# Designing a nanobody against an RNI-like protein

The target was an RNI-like protein from Rotaria sp. Silwood2.

Target sequence: MDDQFNSTIHLIRGADDVSQLQACNNNEIDDEGVRLIAEALANNESIHTLKLNTNSITDMGAAYLAEILNENKTITVLELNSNKIQDKGIENLADIIIKNKTLKTLSLNNNPSVLGVALEKFVTVRHNKELKCLQIWGKHIGLIGAKYISLGLQENTTLTELDLTYCNIGEEGMKNIADALNYNKVNVRKLIE

Starting nanobody, numbered sequentially along the chain: EVKLVESGGGLVQPGGSLRLSCAASGSTFIIVIMGWYRQTPGKQRDLVADIFIDGSAFYGDSVKGRFTISRDNTKNTVYLQMNSLKPEDTAVYYCYGVDSLASEYWGQGTQVTVSS

Predicted complex (target, then binder):
Amino acid sequence: MDDQFNSTIHLIRGADDVSQLQACNNNEIDDEGVRLIAEALANNESIHTLKLNTNSITDMGAAYLAEILNENKTITVLELNSNKIQDKGIENLADIIIKNKTLKTLSLNNNPSVLGVALEKFVTVRHNKELKCLQIWGKHIGLIGAKYISLGLQENTTLTELDLTYCNIGEEGMKNIADALNYNKVNVRKLIE
Amino acid sequence: EVKLVESGGGLVQPGGSLRLSCAASGSTFIIVIMGWYRQTPGKQRDLVADIFIDGSAFYGDSVKGRFTISRDNTKNTVYLQMNSLKPEDTAVYYCYGVDSLASEYWGQGTQVTVSS
Repeated sequence: MDDQFNSTIHLIRGADDVSQLQACNNNEIDDEGVRLIAEALANNESIHTLKLNTNSITDMGAAYLAEILNENKTITVLELNSNKIQDKGIENLADIIIKNKTLKTLSLNNNPSVLGVALEKFVTVRHNKELKCLQIWGKHIGLIGAKYISLGLQENTTLTELDLTYCNIGEEGMKNIADALNYNKVNVRKLIE
Repeated sequence: EVKLVESGGGLVQPGGSLRLSCAASGSTFIIVIMGWYRQTPGKQRDLVADIFIDGSAFYGDSVKGRFTISRDNTKNTVYLQMNSLKPEDTAVYYCYGVDSLASEYWGQGTQVTVSS
């Protein structure tokens, strides 16, 4: 671990004035680094934004973050774009939607393909009243994923941004999303197909 | 083709318990989510609980700690154990399910009445 990473851990442990943590975007943070970050966050009440984009985080690192967010009540933004998170990691992070009531933004763009199981958990968006922004674009959402997301949107009135760019959801998927939006005020970024 | 059949409703005194069950039949696809909503006359339906095929469960705030949802995946059956029942729990309870093609299904409903 380098001096920048150790300084980040020190800030988390002593952070009265730091409301935002943005880790290095140079592919150096792996699952062990995330474990140390999660351990440092266990009693932190000042960090509101955690950006870990463009690193080497896999399903194990995602699980560490999901576990801490079950108890954390201060983080409102989590970004994990362009990592190595797959189906199990996405499943663990989707559990945040089930349990966490403080997160406003969850961004998981550009991670390896998801084969369906994790996507059914996005139906729980219907019960979440805090999440404002969900970004999950990638090649493997598909029609079934779009249908799950539509079920989640059906009675949700708090989500204002949903990014499905490059999700291969097709005309029928777009119609499912559009129909669900009749019940809420969600701003949708659409794949131009 | 998919049919959800609820059972276990009825009349109970305050503080009592009931156990609801709901079996899914006729499905050729895995039912990945099963759960319960309830509705009183003149109101929108409210979430009671859902449970995923992996056992993950979510509860509405008004029933947390008093109700327990569980499922038997080999029978496509969901159960709701309702303890410490209150008059406010009086409602029609609807079973629902979502299959692996993201199709949603609803039962006919079963009446639960909590009254002395």

All structures and binding outcomes described here came from computer prediction, not from measurement.

## 1. Asp99Gly

The first candidate carried Asp99Gly in CDR3, where the aspartate made a backbone hydrogen bond to the target's Tyr148. With this change, predicted binding held steady, and the starting design remained the current lead.

Gly99 kept the bond, which evidently did not need the side chain. Elsewhere, the nanobody's Tyr37 gained a hydrogen bond to the target's Glu155, while its Leu47 and Glu104 lost contacts with His127 and Arg126, respectively.

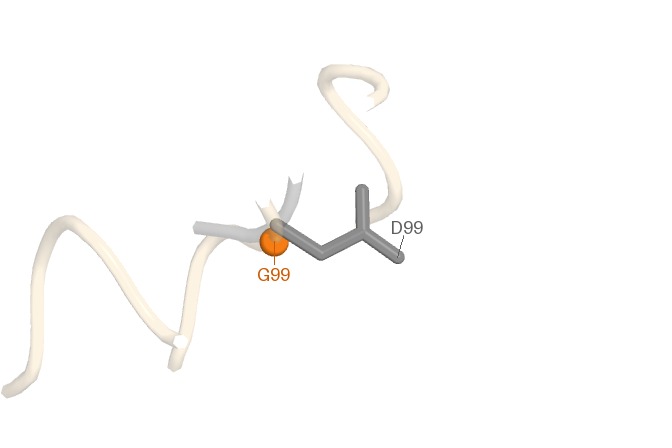
Asp99Gly is shown with the old side chain in gray and the new residue in orange, with no target residue (blue in the close-ups) near enough to be drawn. In every panel, a dashed line is a polar contact in that particular model; the description keeps to bonds found in a majority of the models.

## 2. Asp50Ser, Ala102Val and Glu104Arg

Asp50 in CDR2 hydrogen-bonded to the target's His127. In CDR3, Ala102 lay against the target's Lys147 and Tyr148, and Glu104 formed a salt bridge with Arg126 while touching Leu151. Compared with the current lead, the candidate combining Asp50Ser, Ala102Val and Glu104Arg was predicted to be far worse and was discarded.

No reliable binding arrangement emerged. Placing arginine opposite the target's Arg126 could have turned attraction into repulsion, but the other changes may also have contributed.

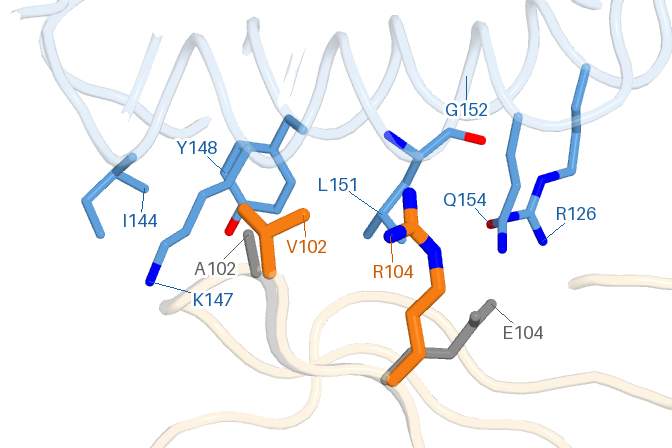
Ala102Val and Glu104Arg are overlaid on the earlier complex, near the target's Arg126, Lys147, Tyr148 and Leu151.

## 3. Phe52Leu and Phe58Leu

This candidate replaced two CDR2 phenylalanines with leucine. Phe52 rested on the target's Glu120, Lys121 and Thr124, and Phe58 on Ile98 and His127. The model suggested that the pair left affinity lower than before, so neither change was kept.

The nanobody could not be placed with confidence. Leucine is hydrophobic but lacks a broad, flat ring, and one or both sites may have needed that surface.

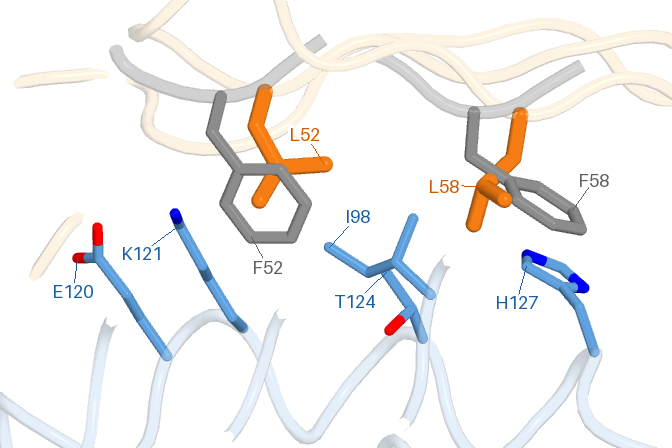
Phe52Leu and Phe58Leu are shown with the target's Ile98, Glu120, Lys121, Thr124 and His127.

## 4. Asp54Tyr and Leu101Val

Asp54 in CDR2 formed a salt bridge with the target's Lys121 but also sat near the like-charged Glu91. Leu101 in CDR3 contacted the target's Ile144. With Asp54Tyr and Leu101Val, predicted binding weakened, and the current lead stood.

Tyr54 only grazed the target's Glu91 and Glu120. Val101 still reached Ile144, and the nanobody's Tyr37 gained a hydrogen bond to Glu155. Losing the salt bridge plausibly outweighed any relief from repulsion, although that change was not isolated.

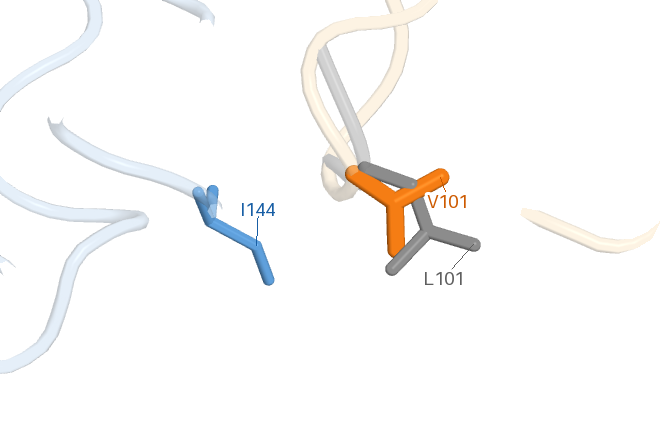
Leu101Val is shown beside the target's Ile144.

## 5. Tyr96His

Tyr96His altered a CDR3 residue that only brushed the target's Arg126 and His127. Against the current lead, the candidate was predicted to be about equivalent and was not adopted.

His96 kept a faint contact with Arg126. Exchanging one polar ring for another probably mattered little where contact was so light.

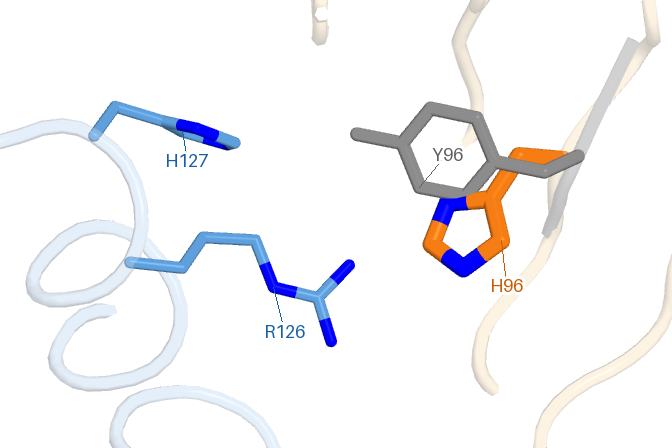
Tyr96His is shown with the target's Arg126 and His127.

## 6. Val32Tyr

Val32Tyr enlarged a CDR1 side chain that sat against the target's Glu120 and Tyr148. The model suggested that this lowered affinity, and valine was retained.

Tyr32 contacted Val117 and Glu120 but not Tyr148, while the nanobody's Leu47 picked up Arg126. The rigid ring may have fitted poorly, giving up the Tyr148 contact without offering a charge to complement Glu120.

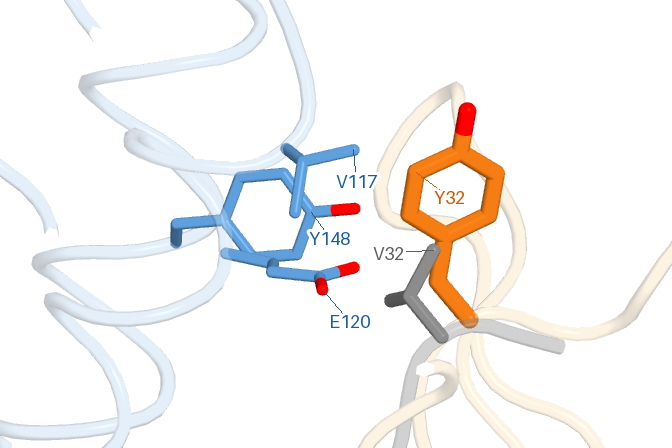
Val32Tyr is shown among the target's Val117, Glu120 and Tyr148.

## 7. Phe58Leu

This candidate carried Phe58Leu alone, replacing the CDR2 ring that lay on the target's Ile98 and His127. With this change, predicted binding improved, and the candidate became the current lead.

Leu58 nestled against Ile98 and Thr124, although the nanobody's Asp50 lost its hydrogen bond to His127. A smaller, branched side chain may have fitted these helical residues more snugly. The result also pointed to Phe52Leu as the damaging change in candidate 3.

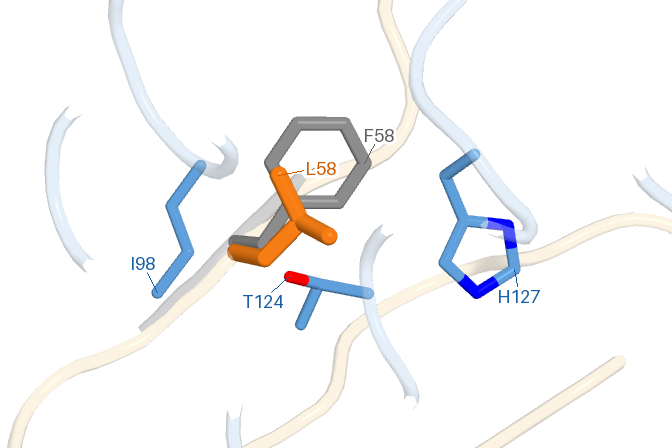
Phe58Leu is shown with the target's Ile98, Thr124 and His127.

## 8. Ser56Leu and Asp99Val

In the current lead, Ser56 of CDR2 lightly touched the target's Lys121, and Asp99 of CDR3 made its backbone hydrogen bond to Tyr148. The candidate with Ser56Leu and Asp99Val was predicted to bind less well than that lead and was set aside.

Leu56 settled against Ile98 and Lys121, but Val99 lost the backbone bond. In the nanobody's framework, Tyr37 moved from the target's His127 to Glu155, and Arg45 gained a hydrogen bond to Gln154. Its Ile33 also lost contact with Glu120. These scattered differences suggested a shift in seating that the new contacts did not repay.

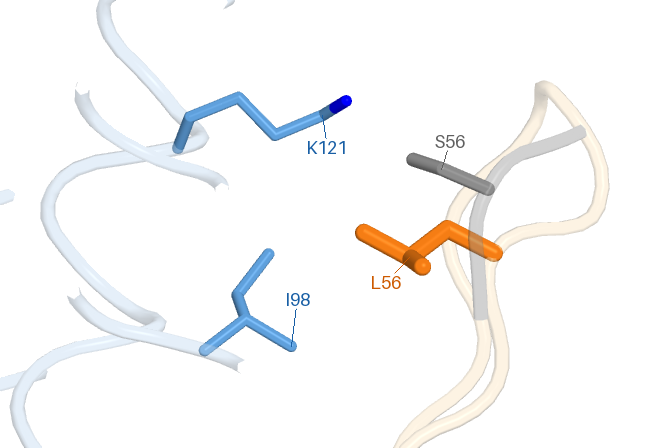
Ser56Leu is shown with the target's Ile98 and Lys121.

## 9. Ala102Phe

Ala102Phe replaced the CDR3 methyl group that lay against the target's Lys147 and Tyr148. The model suggested that affinity fell far below that of the current lead, and alanine stayed.

No dependable complex was obtained. The alanine probably occupied a space too tight for a phenyl ring, and crowding might also have affected the valine in candidate 2.

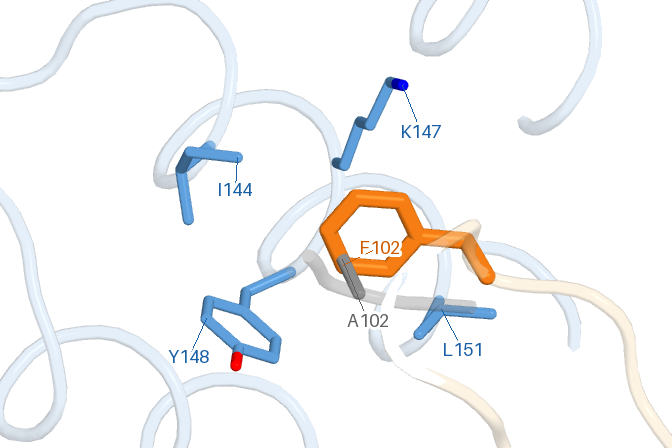
Ala102Phe is shown near the target's Ile144, Lys147, Tyr148 and Leu151.

## 10. Ala57Ile, Tyr96Asp and Leu101Gln

Ala57 in CDR2 had no persistent contact with the target. In CDR3, Tyr96 by now hydrogen-bonded to the target's Arg126, and Leu101 rested on Ile144. With Ala57Ile, Tyr96Asp and Leu101Gln, predicted binding improved, and all three entered the current lead.

Asp96 formed a salt bridge with Arg126. Ile57 just reached Ile98, and Gln101 skimmed Ile144, Lys147 and Tyr148. The charge pair was a plausible source of the gain, but no single change could be credited.

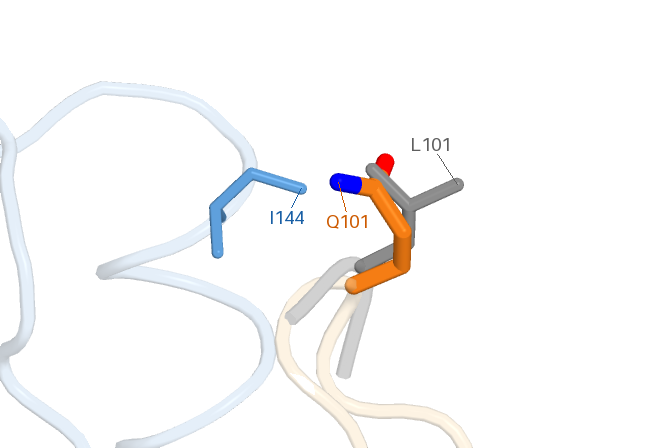
Leu101Gln is shown beside the target's Ile144.

## 11. Val32Arg and Asp96Tyr

Val32Arg changed the CDR1 residue touching the target's Glu120 and Tyr148, while Asp96Tyr restored the original CDR3 residue in place of the aspartate paired with Arg126. Relative to the current lead, this candidate was predicted to be better, and it took over as lead.

Arg32 lay along Val117 and Glu120 and formed a salt bridge with the latter. Tyr96 again hydrogen-bonded to Arg126, and the nanobody's Asp54 no longer sat close to the target's Glu91. Unlike the tyrosine of candidate 6, arginine offered a flexible chain ending in a complementary charge. That probably helped, although the reversion prevented a clean attribution.

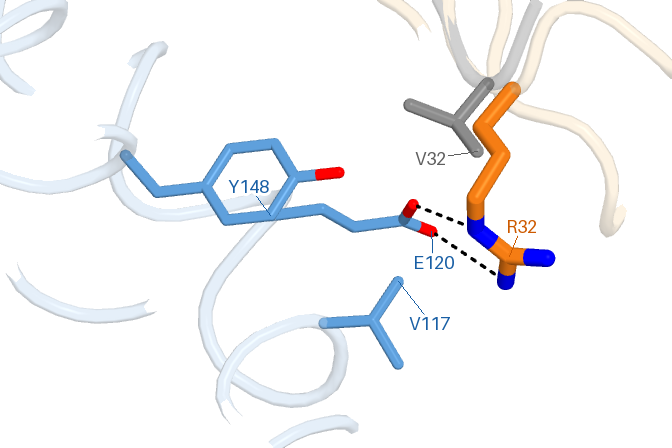
Val32Arg is shown with the target's Val117, Glu120 and Tyr148.

## 12. Arg32Ser, Asp50Gly and Val98Leu

Arg32 in CDR1 paired with the target's Glu120 and touched Val117, Asp50 in CDR2 made marginal contact with His127, and Val98 in CDR3 sat against Tyr148 and Leu151. The model suggested that Arg32Ser, Asp50Gly and Val98Leu together left affinity much lower, and the current lead was kept.

The candidate had no well-defined position on the target. Serine could not supply the salt bridge, glycine may have loosened CDR2, and leucine may have crowded the valine's site. These effects could not be separated.

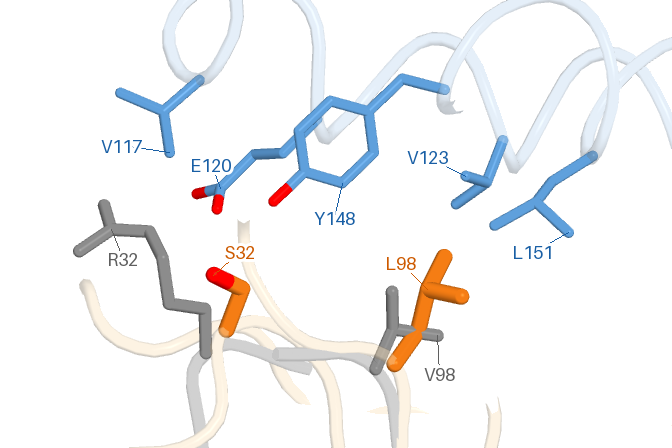
Val98Leu and Arg32Ser are overlaid on the earlier complex, near the target's Val117, Glu120, Val123, Tyr148 and Leu151.

## 13. Ile33Leu

Ile33Leu moved the branch point of a CDR1 side chain that contacted the target's Glu120 and Val123. With this change, predicted binding was essentially unchanged, and isoleucine remained.

Leu33 kept only a light touch on Val123. Since the thinner contact carried no clear cost, close packing here was probably of secondary importance.

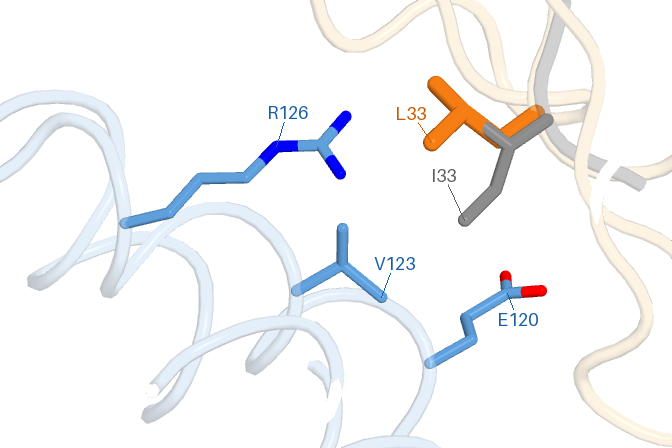
Ile33Leu is shown with the target's Glu120, Val123 and Arg126.

## 14. Arg32Leu, Ile33Val and Ile53Glu

All three original residues met the target's Glu120: Arg32 of CDR1 through its salt bridge, neighboring Ile33 through packing, and Ile53 of CDR2 only faintly. Beside the current lead, the candidate with Arg32Leu, Ile33Val and Ile53Glu was predicted to be far worse and was dropped.

The nanobody docked differently, with Leu32 on the target's Val117, Val33 on Ile144, and Glu53 close to Glu120. Removing a positive charge and adding a negative one near that glutamate probably disfavored the earlier arrangement.

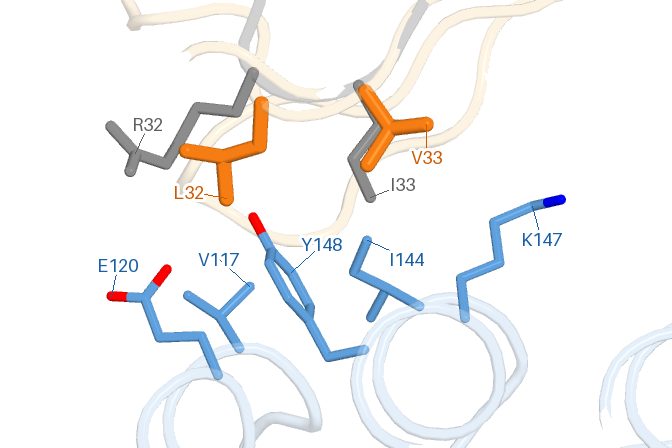
Arg32Leu and Ile33Val are shown with the earlier nanobody overlaid on the new arrangement, near the target's Val117, Glu120, Ile144 and Tyr148.

## 15. Thr28Asn

Thr28Asn changed a CDR1 residue that had no lasting contact with the target. The model suggested that affinity stayed about where it was, and the change was not carried forward.

Asn28 also stayed clear of the target, as befitted a mild polar exchange outside the interface.

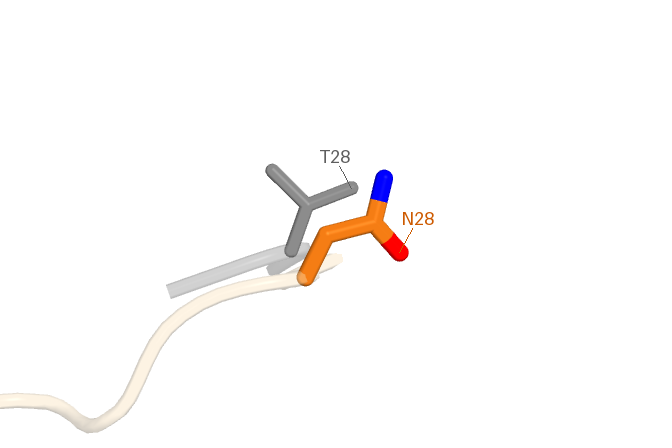
Thr28Asn is shown with no target residue near enough to be drawn.

## 16. Arg32Ile, Asp54Glu and Gln101Val

Arg32 in CDR1 and Asp54 in CDR2 formed salt bridges with the target's Glu120 and Lys121, respectively, while Gln101 in CDR3 skimmed Ile144, Lys147 and Tyr148. With Arg32Ile, Asp54Glu and Gln101Val, predicted binding weakened, and the current lead stood.

Ile32 contacted Glu120 and Tyr148 without a charge pair, and Val101 rested on Ile144. The longer Glu54 kept its bridge but approached the target's negatively charged Asp95. The nanobody's Ile33 also lost Glu120, and its Ser56 lost a hydrogen bond to Lys121. Poorer charge matching was a likely, though unisolated, cause.

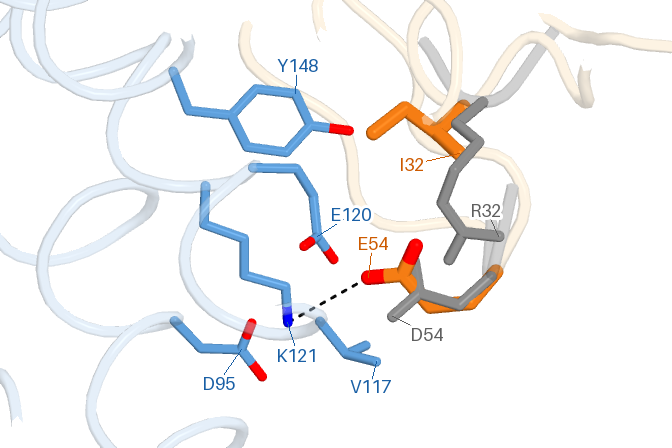
Arg32Ile and Asp54Glu are shown with the target's Asp95, Val117, Glu120, Lys121 and Tyr148.

## 17. Ser56Trp

Ser56Trp replaced the small CDR2 residue that hydrogen-bonded to the target's Lys121. The candidate was predicted to bind far less well than the current lead, and serine was retained.

Trp56 hydrogen-bonded to Asp95 and spread over Ile98, Lys99 and Lys121, but the nanobody's Phe52 lost its contact with Ile98. As perhaps with leucine in candidate 8, added bulk seemed to make local contacts at the expense of the surrounding fit.

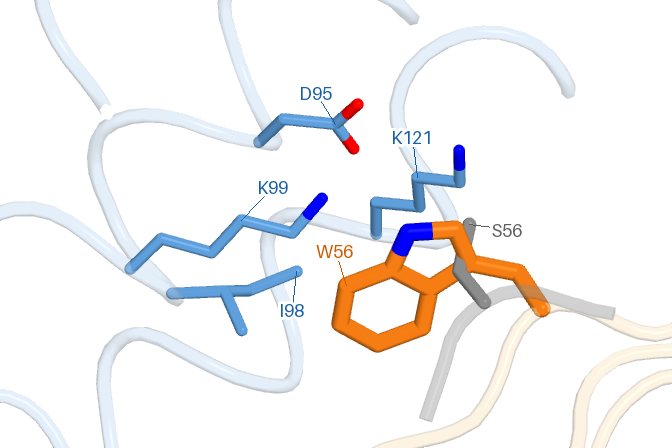
Ser56Trp is shown with the target's Asp95, Ile98, Lys99 and Lys121.

## What the predictions favored

Candidate 11 was the best design overall, carrying Val32Arg, Ala57Ile, Phe58Leu and Leu101Gln. It was predicted to bind far better than the starting nanobody, with a confidently modelled interface.

Final sequence: EVKLVESGGGLVQPGGSLRLSCAASGSTFIIRIMGWYRQTPGKQRDLVADIFIDGSILYGDSVKGRFTISRDNTKNTVYLQMNSLKPEDTAVYYCYGVDSQASEYWGQGTQVTVSS

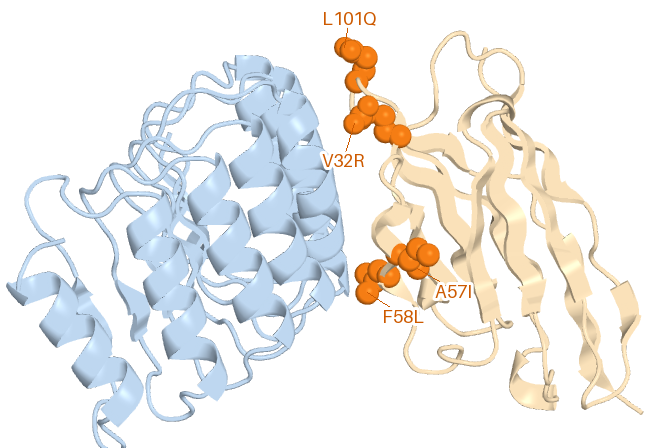
The final complex is shown with the target in pale blue, the nanobody in pale orange, and side chains that differ from the start as orange spheres.

The predictions favored hydrophobic side chains fitted to the target's helices. In CDR2, this meant an aromatic Phe52 spanning the target's Ile98, Glu120, Lys121, Val123 and Thr124, with the smaller Leu58 against Ile98, Thr124 and His127. In CDR3, compact Val98 and Ala102 together covered the target's Lys147, Tyr148 and Leu151, while position 99 supplied a backbone hydrogen bond. The framework's Tyr37 and Leu47 met the target's His127.

Around this packing, the favored design matched charges: Arg32 faced the target's Glu120, Asp54 and the small, polar Ser56 faced Lys121, and Glu104 and Tyr96 faced Arg126. Support for the individual charge pairs came from combined changes and was therefore less certain. Positions 28, 33, 96 and 99 each tolerated a substitution.

The predictions argued against bulky rings at nanobody positions 32, 56 and 102, against leucine in place of Phe52, and, more tentatively, against placing like charges near the target's Asp95, Glu120 or Arg126.